# Fitting a minibinder to peach thaumatin-like protein 2

The target was thaumatin-like protein 2 from Prunus persica: ATMSFKNNCPYTVWPASFGNPQLSTTGFELASQASFQLDTPVPWSGRFWARTRCSTDASGKFVCETADCDSGQLMCNGKTGIPPATLAEFTIAAGGGQDFYDVSLVDGFNLPMSVTPQGGTGTCKMGSCAANVNLVCPSELQKIGSDGSVVACLSACVKFGEPQYCCTPPQETKEKCPPTNYSQIFHEQCPDAYSYAFDDNKGLFTCSGGPNYLITFCP

The starting design was an 81-residue minibinder: MIEVEPEKVGDEYVFYVHYIDDDGNEYDYVLDENDVPDNYDEDDLLNPIFVFILAAVMVTKHLRDESAYQEAVEYFKEAAQ

The predicted pose of the binder on its target:
């Protein structure tokens, strides 16, 4: 599938990928109002995110204040983003089967994002988190940037690491792991995104017929 | 290894999913129609390939374990030979 990226934020972002098979482009710079395209193989499973507030230090090491992949370079080269990070996630089918996609806040939030199928058959709805969750982030979940502003919002799973938030044993089933007050804050802002691990009914979207996808930052 | 057993309960379907990862850890899920994306077709639930792929996608996402989707892909590659 062709993945198109559009940066509608008033600031530069540095999108990144992790997937199987690994893409030839695992990181790139995307200025405000710029666009970029890449192709995924078919079948493909993976995710995209955007790093923010990136710079190269005096020794030439590339680092970002949010969602850094800890590669020291623009390309993430098979490393994933350090939470918190808003994720766009995909399983792309062979042969015109059903694709599945989502915007996920399970790893927290750093910037608004949407995923829009282009073409395809079926419902093919947009998945999104268009609200700036940083504005309502509880103080204990805030990530503060070098300028003192809130640059990202941790999920409770990322912050506390407890089974009730991560839905890990002994709370590894939907029945044992209901939404929490923290996940509800995310869900109220972004009802079309995963707010926690078992949000499949509301957060997981599908589209068939081999569509392409538009990923918009700050939609 | 992923196994999916559908069961019709009244007018609804329930799916019993069993996954064993490469380290031997076992996971059990019970999926119902409220867990599937809103745009699925009920006739697709009679197609075992569709149900198997959907289960693999849901396990992949929940566990962050690409092996489930990979196993489904490899299964169909082998069947095509």
């Amino acid at each position: 599938a062709t993945m198109s990226f559009k940066n509608n934020c008033p600031y530069t972002v540095w999108p990144a990928s992790f997937g199987n098979p690994q893409l030839s482009t695992t990181g790139f710079e995307l200025a405000s109002q710029a666009s970029f395209q890449l192709d995924t193989p078919v079948p493909w499973s993976g995710r995209f995110w955007a790093r923010t507030r990136c710079s190269t230090d005096a020794s030439g090491k590339f680092v970002c204040e949010t969602a850094d992949c800890d590669s020291g370079q623009l390309m993430c080269n098979g490393k994933t983003g350090i939470p918190p990070a808003t994720l766009a996630e995909f399983t792309i089918a062979a042969g015109g089967g059903q694709d599945f996609y989502d915007v996920s806040l399970v790893d927290g939030f750093n910037l608004p994002m949407s995923v829009t199928p282009q073409g395809g058959t079926g419902t093919c709805k947009m998945g999104s988190c268009a609200a700036n969750v940083n504005l309502v982030c509880p103080s204990e979940l805030q990530k503060i940037g070098s300028d003192g502003s809130v640059v990202a919002c941790l999920s409770a799973c990322v912050k506390f690491g407890e089974p009730q938030y991560c839905c890990t044993p002994p709370q590894e089933t939907k029945e044992k792991c209901p939404p929490t007050n923290y996940s509800q804050i995310f869900h109220e802002q972004c009802p079309d995104a995963y707010s926690y691990a078992f949000d499949d009914n509301k957060g997981l979207f599908t589209c068939s017929g081999g569509p392409n996808y538009l990923i918009t930052f700050c939609p | 290894m992923i196994e999916v057993e559908p069961e019709k309960v009244g007018d609804e379907y329930v799916f019993y999913v069993h996954y064993i990862d490469d380290d031997g850890n076992e996971y059990d899920y019970v999926l119902d129609e409220n867990d599937v994306p809103d745009n699925y077709d009920e006739d697709d639930l009679l197609n075992p390939i569709f149900v198997f792929i959907l289960a693999a996608v849901m396990v992949t996402k929940h566990l962050r374990d690409e092996s489930a989707y990979q196993e489904a892909v490899e299964y169909f590659k082998e069947a095509a030979q």

The binder's second helix lay across target strand residues T91, Q98 and F100, with binder K61 reaching the target's acidic E89 and D102. Its third helix met target N20, P43, S45 and R47, while a binder loop touched target T123, K174 and L204.

All structures and binding outcomes here were computed, not measured. Each candidate was made from the incumbent, the best design so far, and compared with it.

## The loop and the helical face

The binder replacement N39H made no appreciable difference to the calculation, so the starting design stayed. Asparagine had rested against target T123. In a shifted pose, H39 made hydrogen bonds with target T123 and K202 and touched F205, but binder D35 lost its salt bridge to target K174, perhaps cancelling the gain.

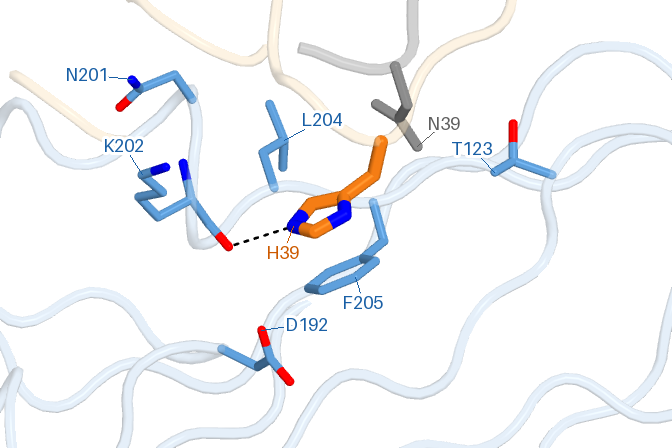
N39H near target T123, K202 and F205, with the old binder laid onto the new pose, the old side chain gray, the new one orange and target residues blue. In every panel, a dashed line is a polar contact in that particular model; a bond that most other predictions lack is treated as absent in the text.

Y29F, L54F and Q70R together were strongly favored and became the incumbent. Binder position 29 remained peripheral, position 54 traded packing on target F100 for a glancing contact with L204, and position 70 stayed against target N20. Binder P37 and Y40 gained contacts with target T206 and Q98, respectively. These changes did not readily explain so large a gain, and no single replacement could be credited.

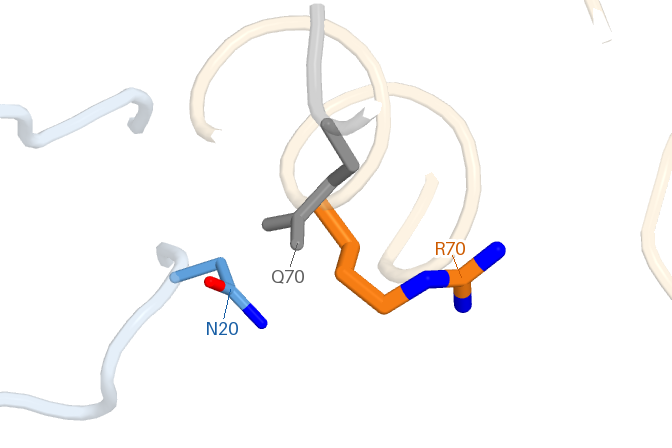
Q70R beside target N20.

The calculation slightly disfavored N34D, which was dropped. Either residue only grazed the target, but neighboring binder D35 now sat near target D200. Crowding negative charges may have carried a small cost.

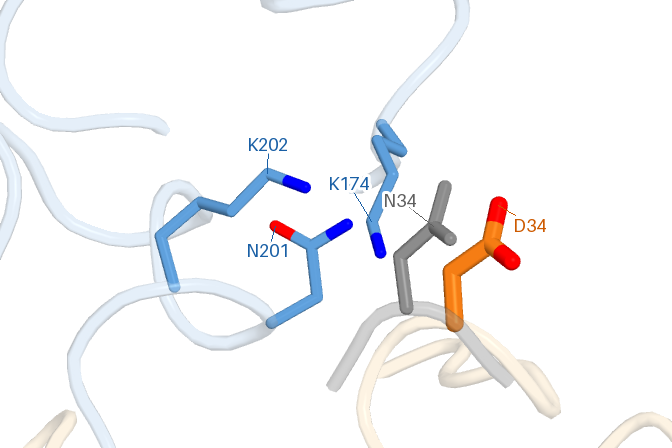
N34D with target K174, N201 and K202.

## The third helix and the loop before it

Combining N34D, Y69L and F76L produced a tie, leaving the incumbent in place. Binder D34 stayed marginal as the pose shifted. Leucine at 69 kept contact with target F18 and S45 but lacked tyrosine's hydrogen bond to R47, while leucine at 76 no longer reached target T91 or F100.

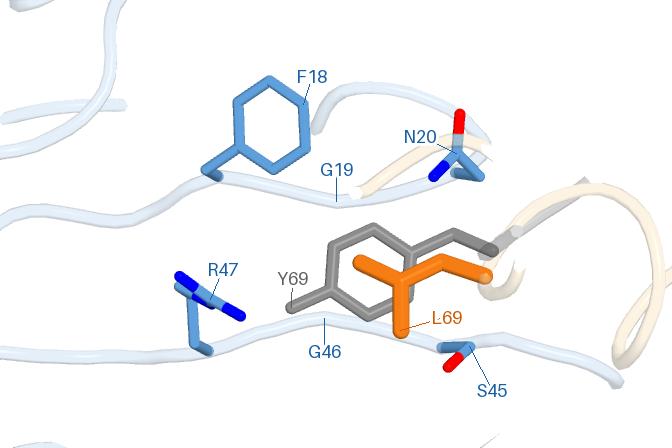
Y69L among target F18, S45, G46 and R47.

R64G with F76L was neither favored nor disfavored, and was not kept. Glycine gave up arginine's salt bridge to target D107 but also removed a positive charge near target R47. The pose shifted, and binder L76 touched only target P43.

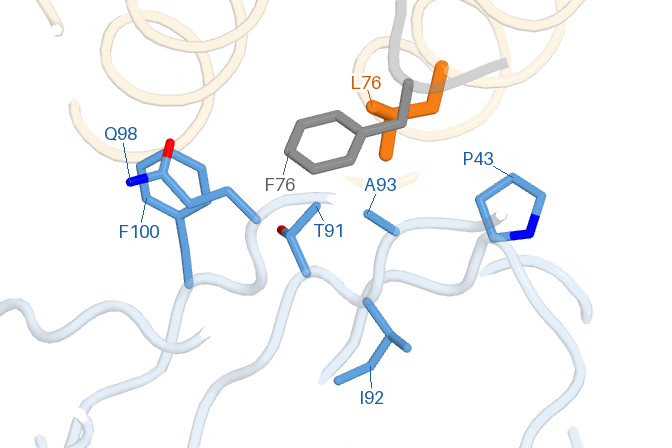
F76L with target P43, T91, A93 and F100.

R64Q was heavily disfavored and discarded. The calculation could not place this binder reliably. Losing the salt bridge to target D107 was an incomplete explanation, since the glycine candidate had tolerated that loss. Glycine's flexibility, or the accompanying F76L, may have allowed an adjustment unavailable here.

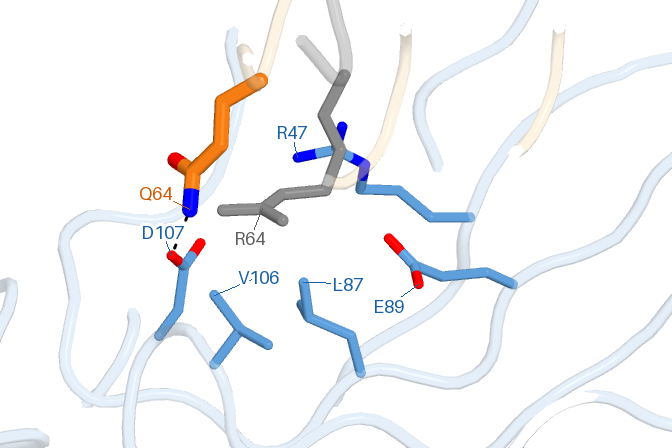
R64Q near target R47, V106 and D107.

## The second helix and its flanks

H62I was slightly favored, making it the new incumbent. Like histidine, isoleucine lay against target A197 and F198, and a fully nonpolar side chain plausibly suited that hydrophobic patch better. Binder F50 also gained packing against target Q98 and F100.

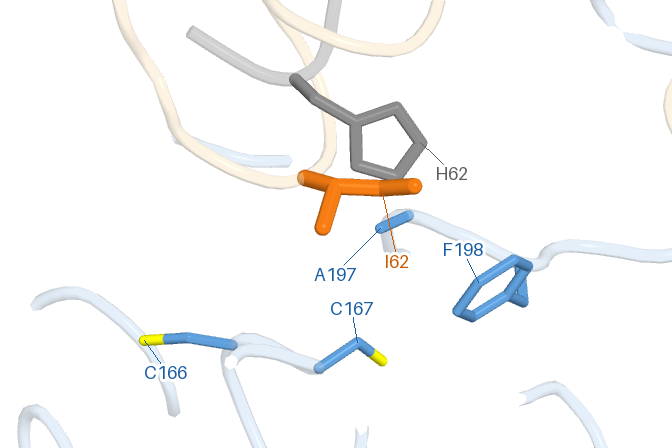
H62I beside target A197 and F198.

The candidate carrying I53E, K61Y and E66L was strongly disfavored and set aside. No dependable complex emerged. In the incumbent, I53 had covered target T91 and F100, K61 had paired with target E89 and D102, and E66 with target R47. Putting charge on a hydrophobic contact while removing complementary charges offered several possible causes.

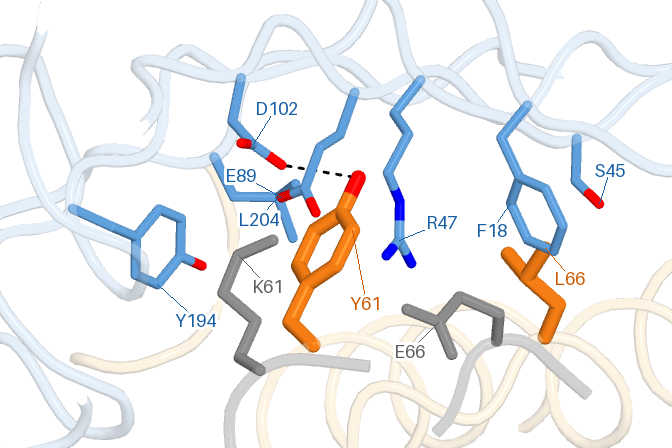
K61Y and E66L with target F18, R47, E89, D102 and Y194.

The calculation gave D38A with F76L a slight edge, and both were carried forward. Binder D38 had leaned on target K202, whereas A38 touched target F205 and formed a backbone-to-backbone hydrogen bond with L204. Binder L76 kept only target P43. The closer loop fit was a plausible cause, although neither replacement was tested alone.

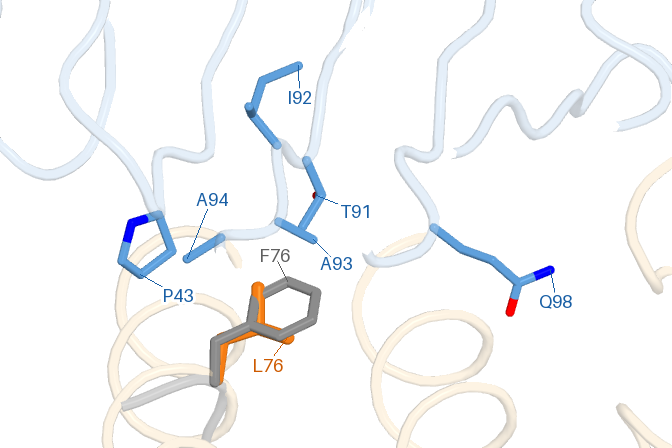
F76L near target P43, T91 and A93.

E33L, I62H and Y69E were sharply disfavored as a group, so the incumbent held. Binder position 33 made no lasting contact either way, and H62 touched target C167, A197 and F198, reversing an earlier small improvement. Binder E69 formed a salt bridge with target R47 but lost tyrosine's packing on F18 and G46 and its hydrogen bond to E89. Because leucine had been tolerated at 69 in another combination, the added charge may have mattered more than the missing ring.

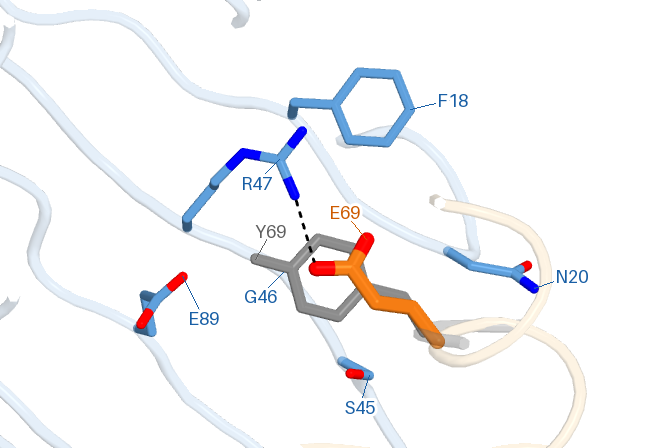
Y69E among target F18, S45, R47 and E89.

T60A was probably disfavored and was not adopted. Threonine had only brushed target E89, and alanine made no persistent contact, leaving little direct explanation for this uncertain result.

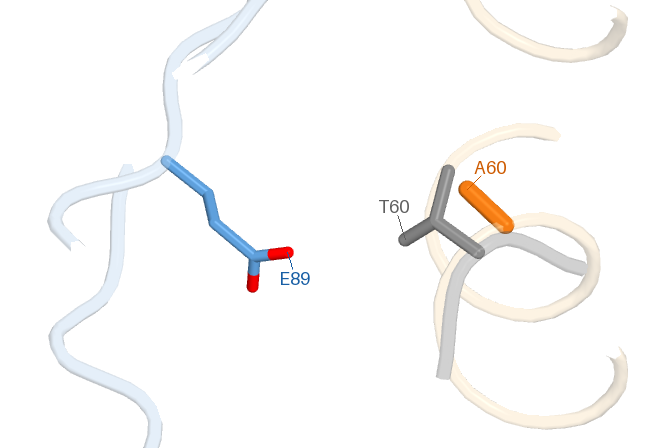
T60A with target E89.

F50Y came out level with the incumbent, which stayed. Both rings rested on target Q98 and F100, so the extra hydroxyl apparently added little.

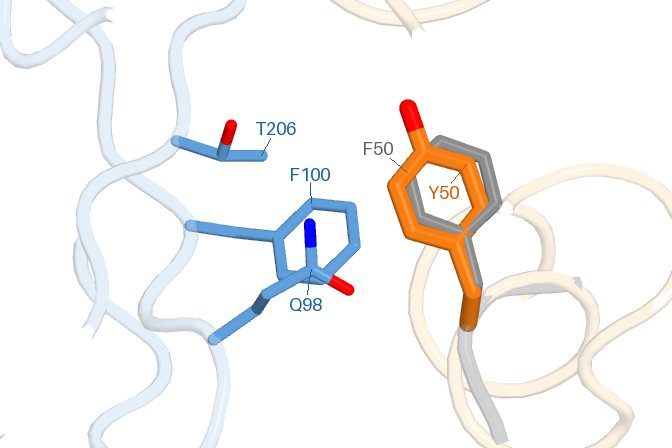
F50Y beside target Q98, F100 and T206.

## The third strand and the helices

The calculation was indifferent to L31V, and leucine was retained. The shorter valine nearly lost contact with target F198, while binder V30 gained a backbone hydrogen bond with target E172, possibly in compensation.

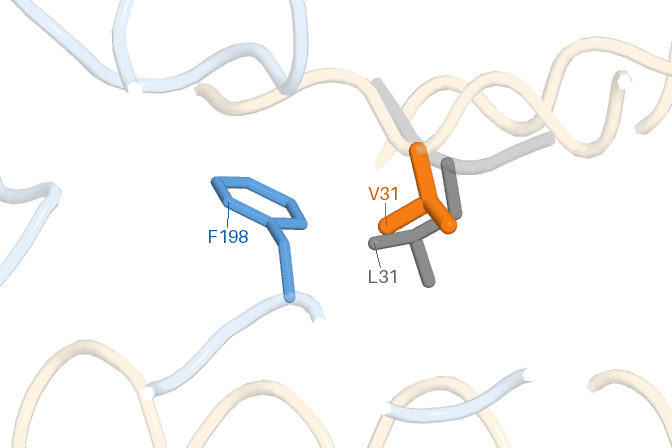
L31V with target F198.

F50G, I53Q and V73Y together drew even with the incumbent without replacing it. Glycine surrendered most of the packing on target Q98 and F100. Binder Q53 still touched target F100 and added hydrogen bonds to T91 and the Q98 backbone, which may have offset that loss. Binder Y73 kept target N20 and P43 while exchanging W44 and S45 for P21.

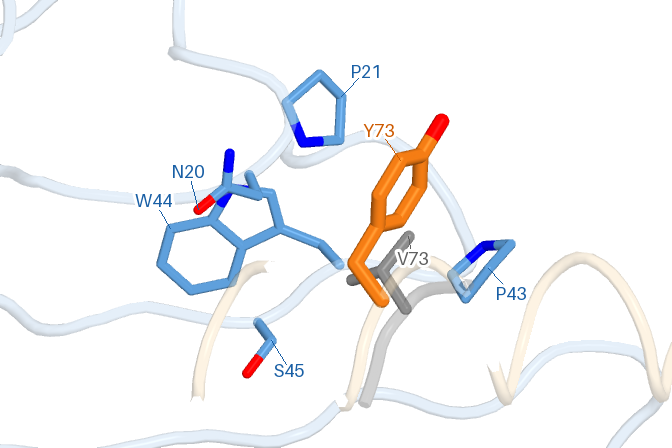
V73Y among target N20, P21, P43, W44 and S45.

On its own, E66L was strongly disfavored and went no further. Glutamate had packed against target F18 and R47 and formed a salt bridge with the latter; with leucine, no reliable placement was found. An acidic or at least polar residue seemed to suit this spot, although the bridge itself had been absent from the favored Y29F, L54F and Q70R candidate.

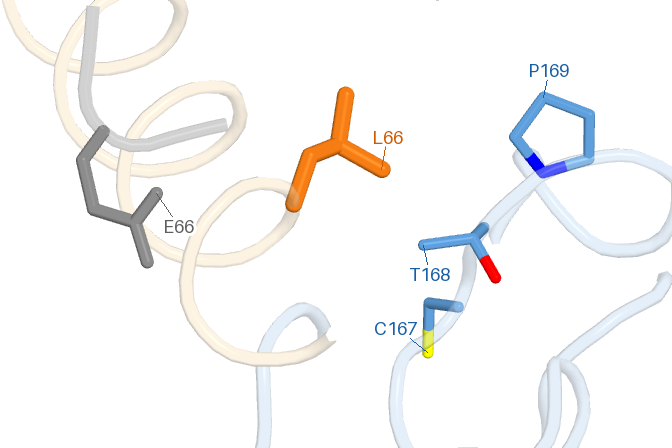
E66L with target C167, T168 and P169, with the old binder laid onto the new pose.

## The loop after the third strand

V36L was favored by a small margin and became the incumbent. Valine had made no steady contact, and leucine merely grazed target K202. The benefit may have been indirect, as binder N39 gained hydrogen bonds to target T206 and binder V57 regained packing on target F100.

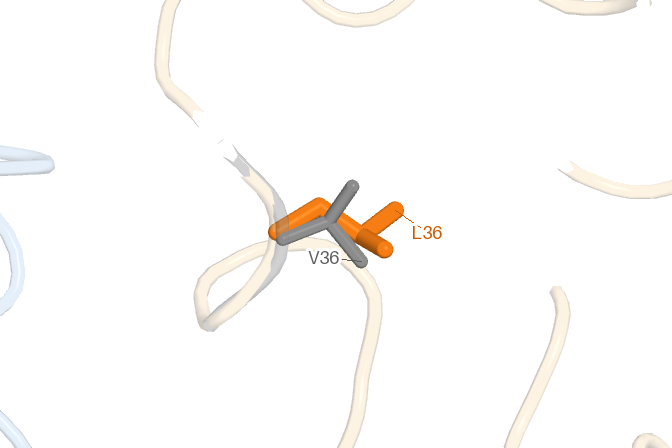
V36L, with no target residue close enough to be drawn.

Y40Q left the prediction essentially unchanged and was not kept. Tyrosine had skimmed target K202, whereas glutamine hydrogen-bonded to target T206. Binder A38 meanwhile lost its contacts with target K202, L204 and F205, suggesting an even trade within the loop.

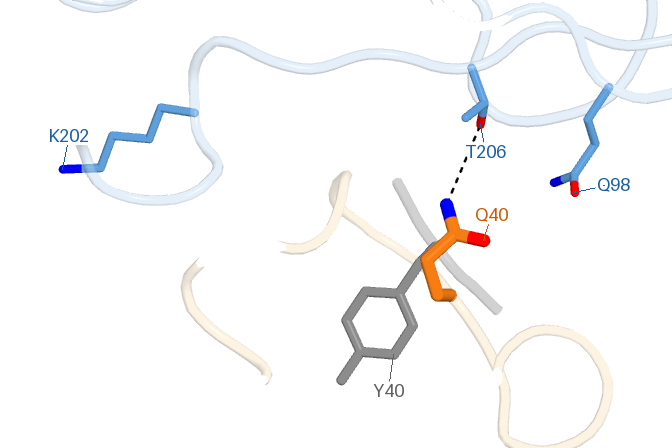
Y40Q near target Q98, K202 and T206.

## The whole interface

The best design overall carried Y29F, V36L, D38A, L54F, H62I, Q70R and F76L, and the calculation strongly favored it over the start: MIEVEPEKVGDEYVFYVHYIDDDGNEYDFVLDENDLPANYDEDDLLNPIFVFIFAAVMVTKILRDESAYREAVEYLKEAAQ

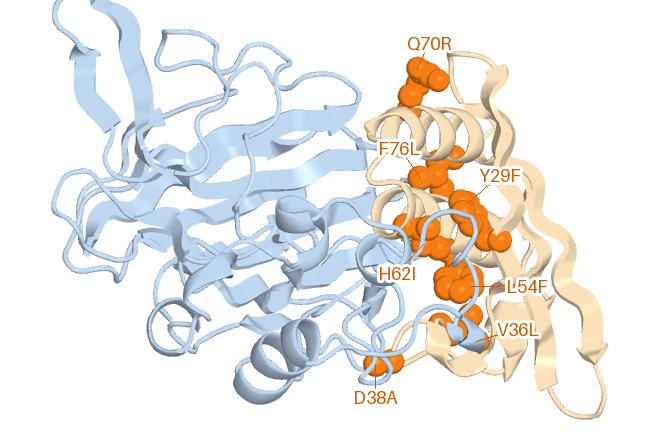
The final complex, with the target pale blue, the binder pale orange and side chains that differ from the start as orange spheres.

The predictions favored a largely hydrophobic second helix, with binder F50, I53, F54 and V57 covering target T91, F100 and L204, and a nonpolar I62 against target F198. Alongside it, binder P37, a small A38 and a hydrogen-bonding N39 followed target residues 202 to 206. On the third helix, binder Y69 packed against target F18 and hydrogen-bonded to R47 and E89. Binder positions 50, 53, 73 and 76 accepted quite different side chains, at least in combination.

Complementary charges surrounded this packing: binder K61 met target E89 and D102, binder R64 met target D107, binder E66 met target R47, and binder D32 and D35 met target K174. The predictions argued most clearly against leucine at 66 and glutamine at 64, and mildly against another acid at 34. Glutamate at 53 or 69 and tyrosine at 61 were also suspect, though tested only in groups. The favored pattern kept those charge pairs and adjusted the nonpolar side chains around them.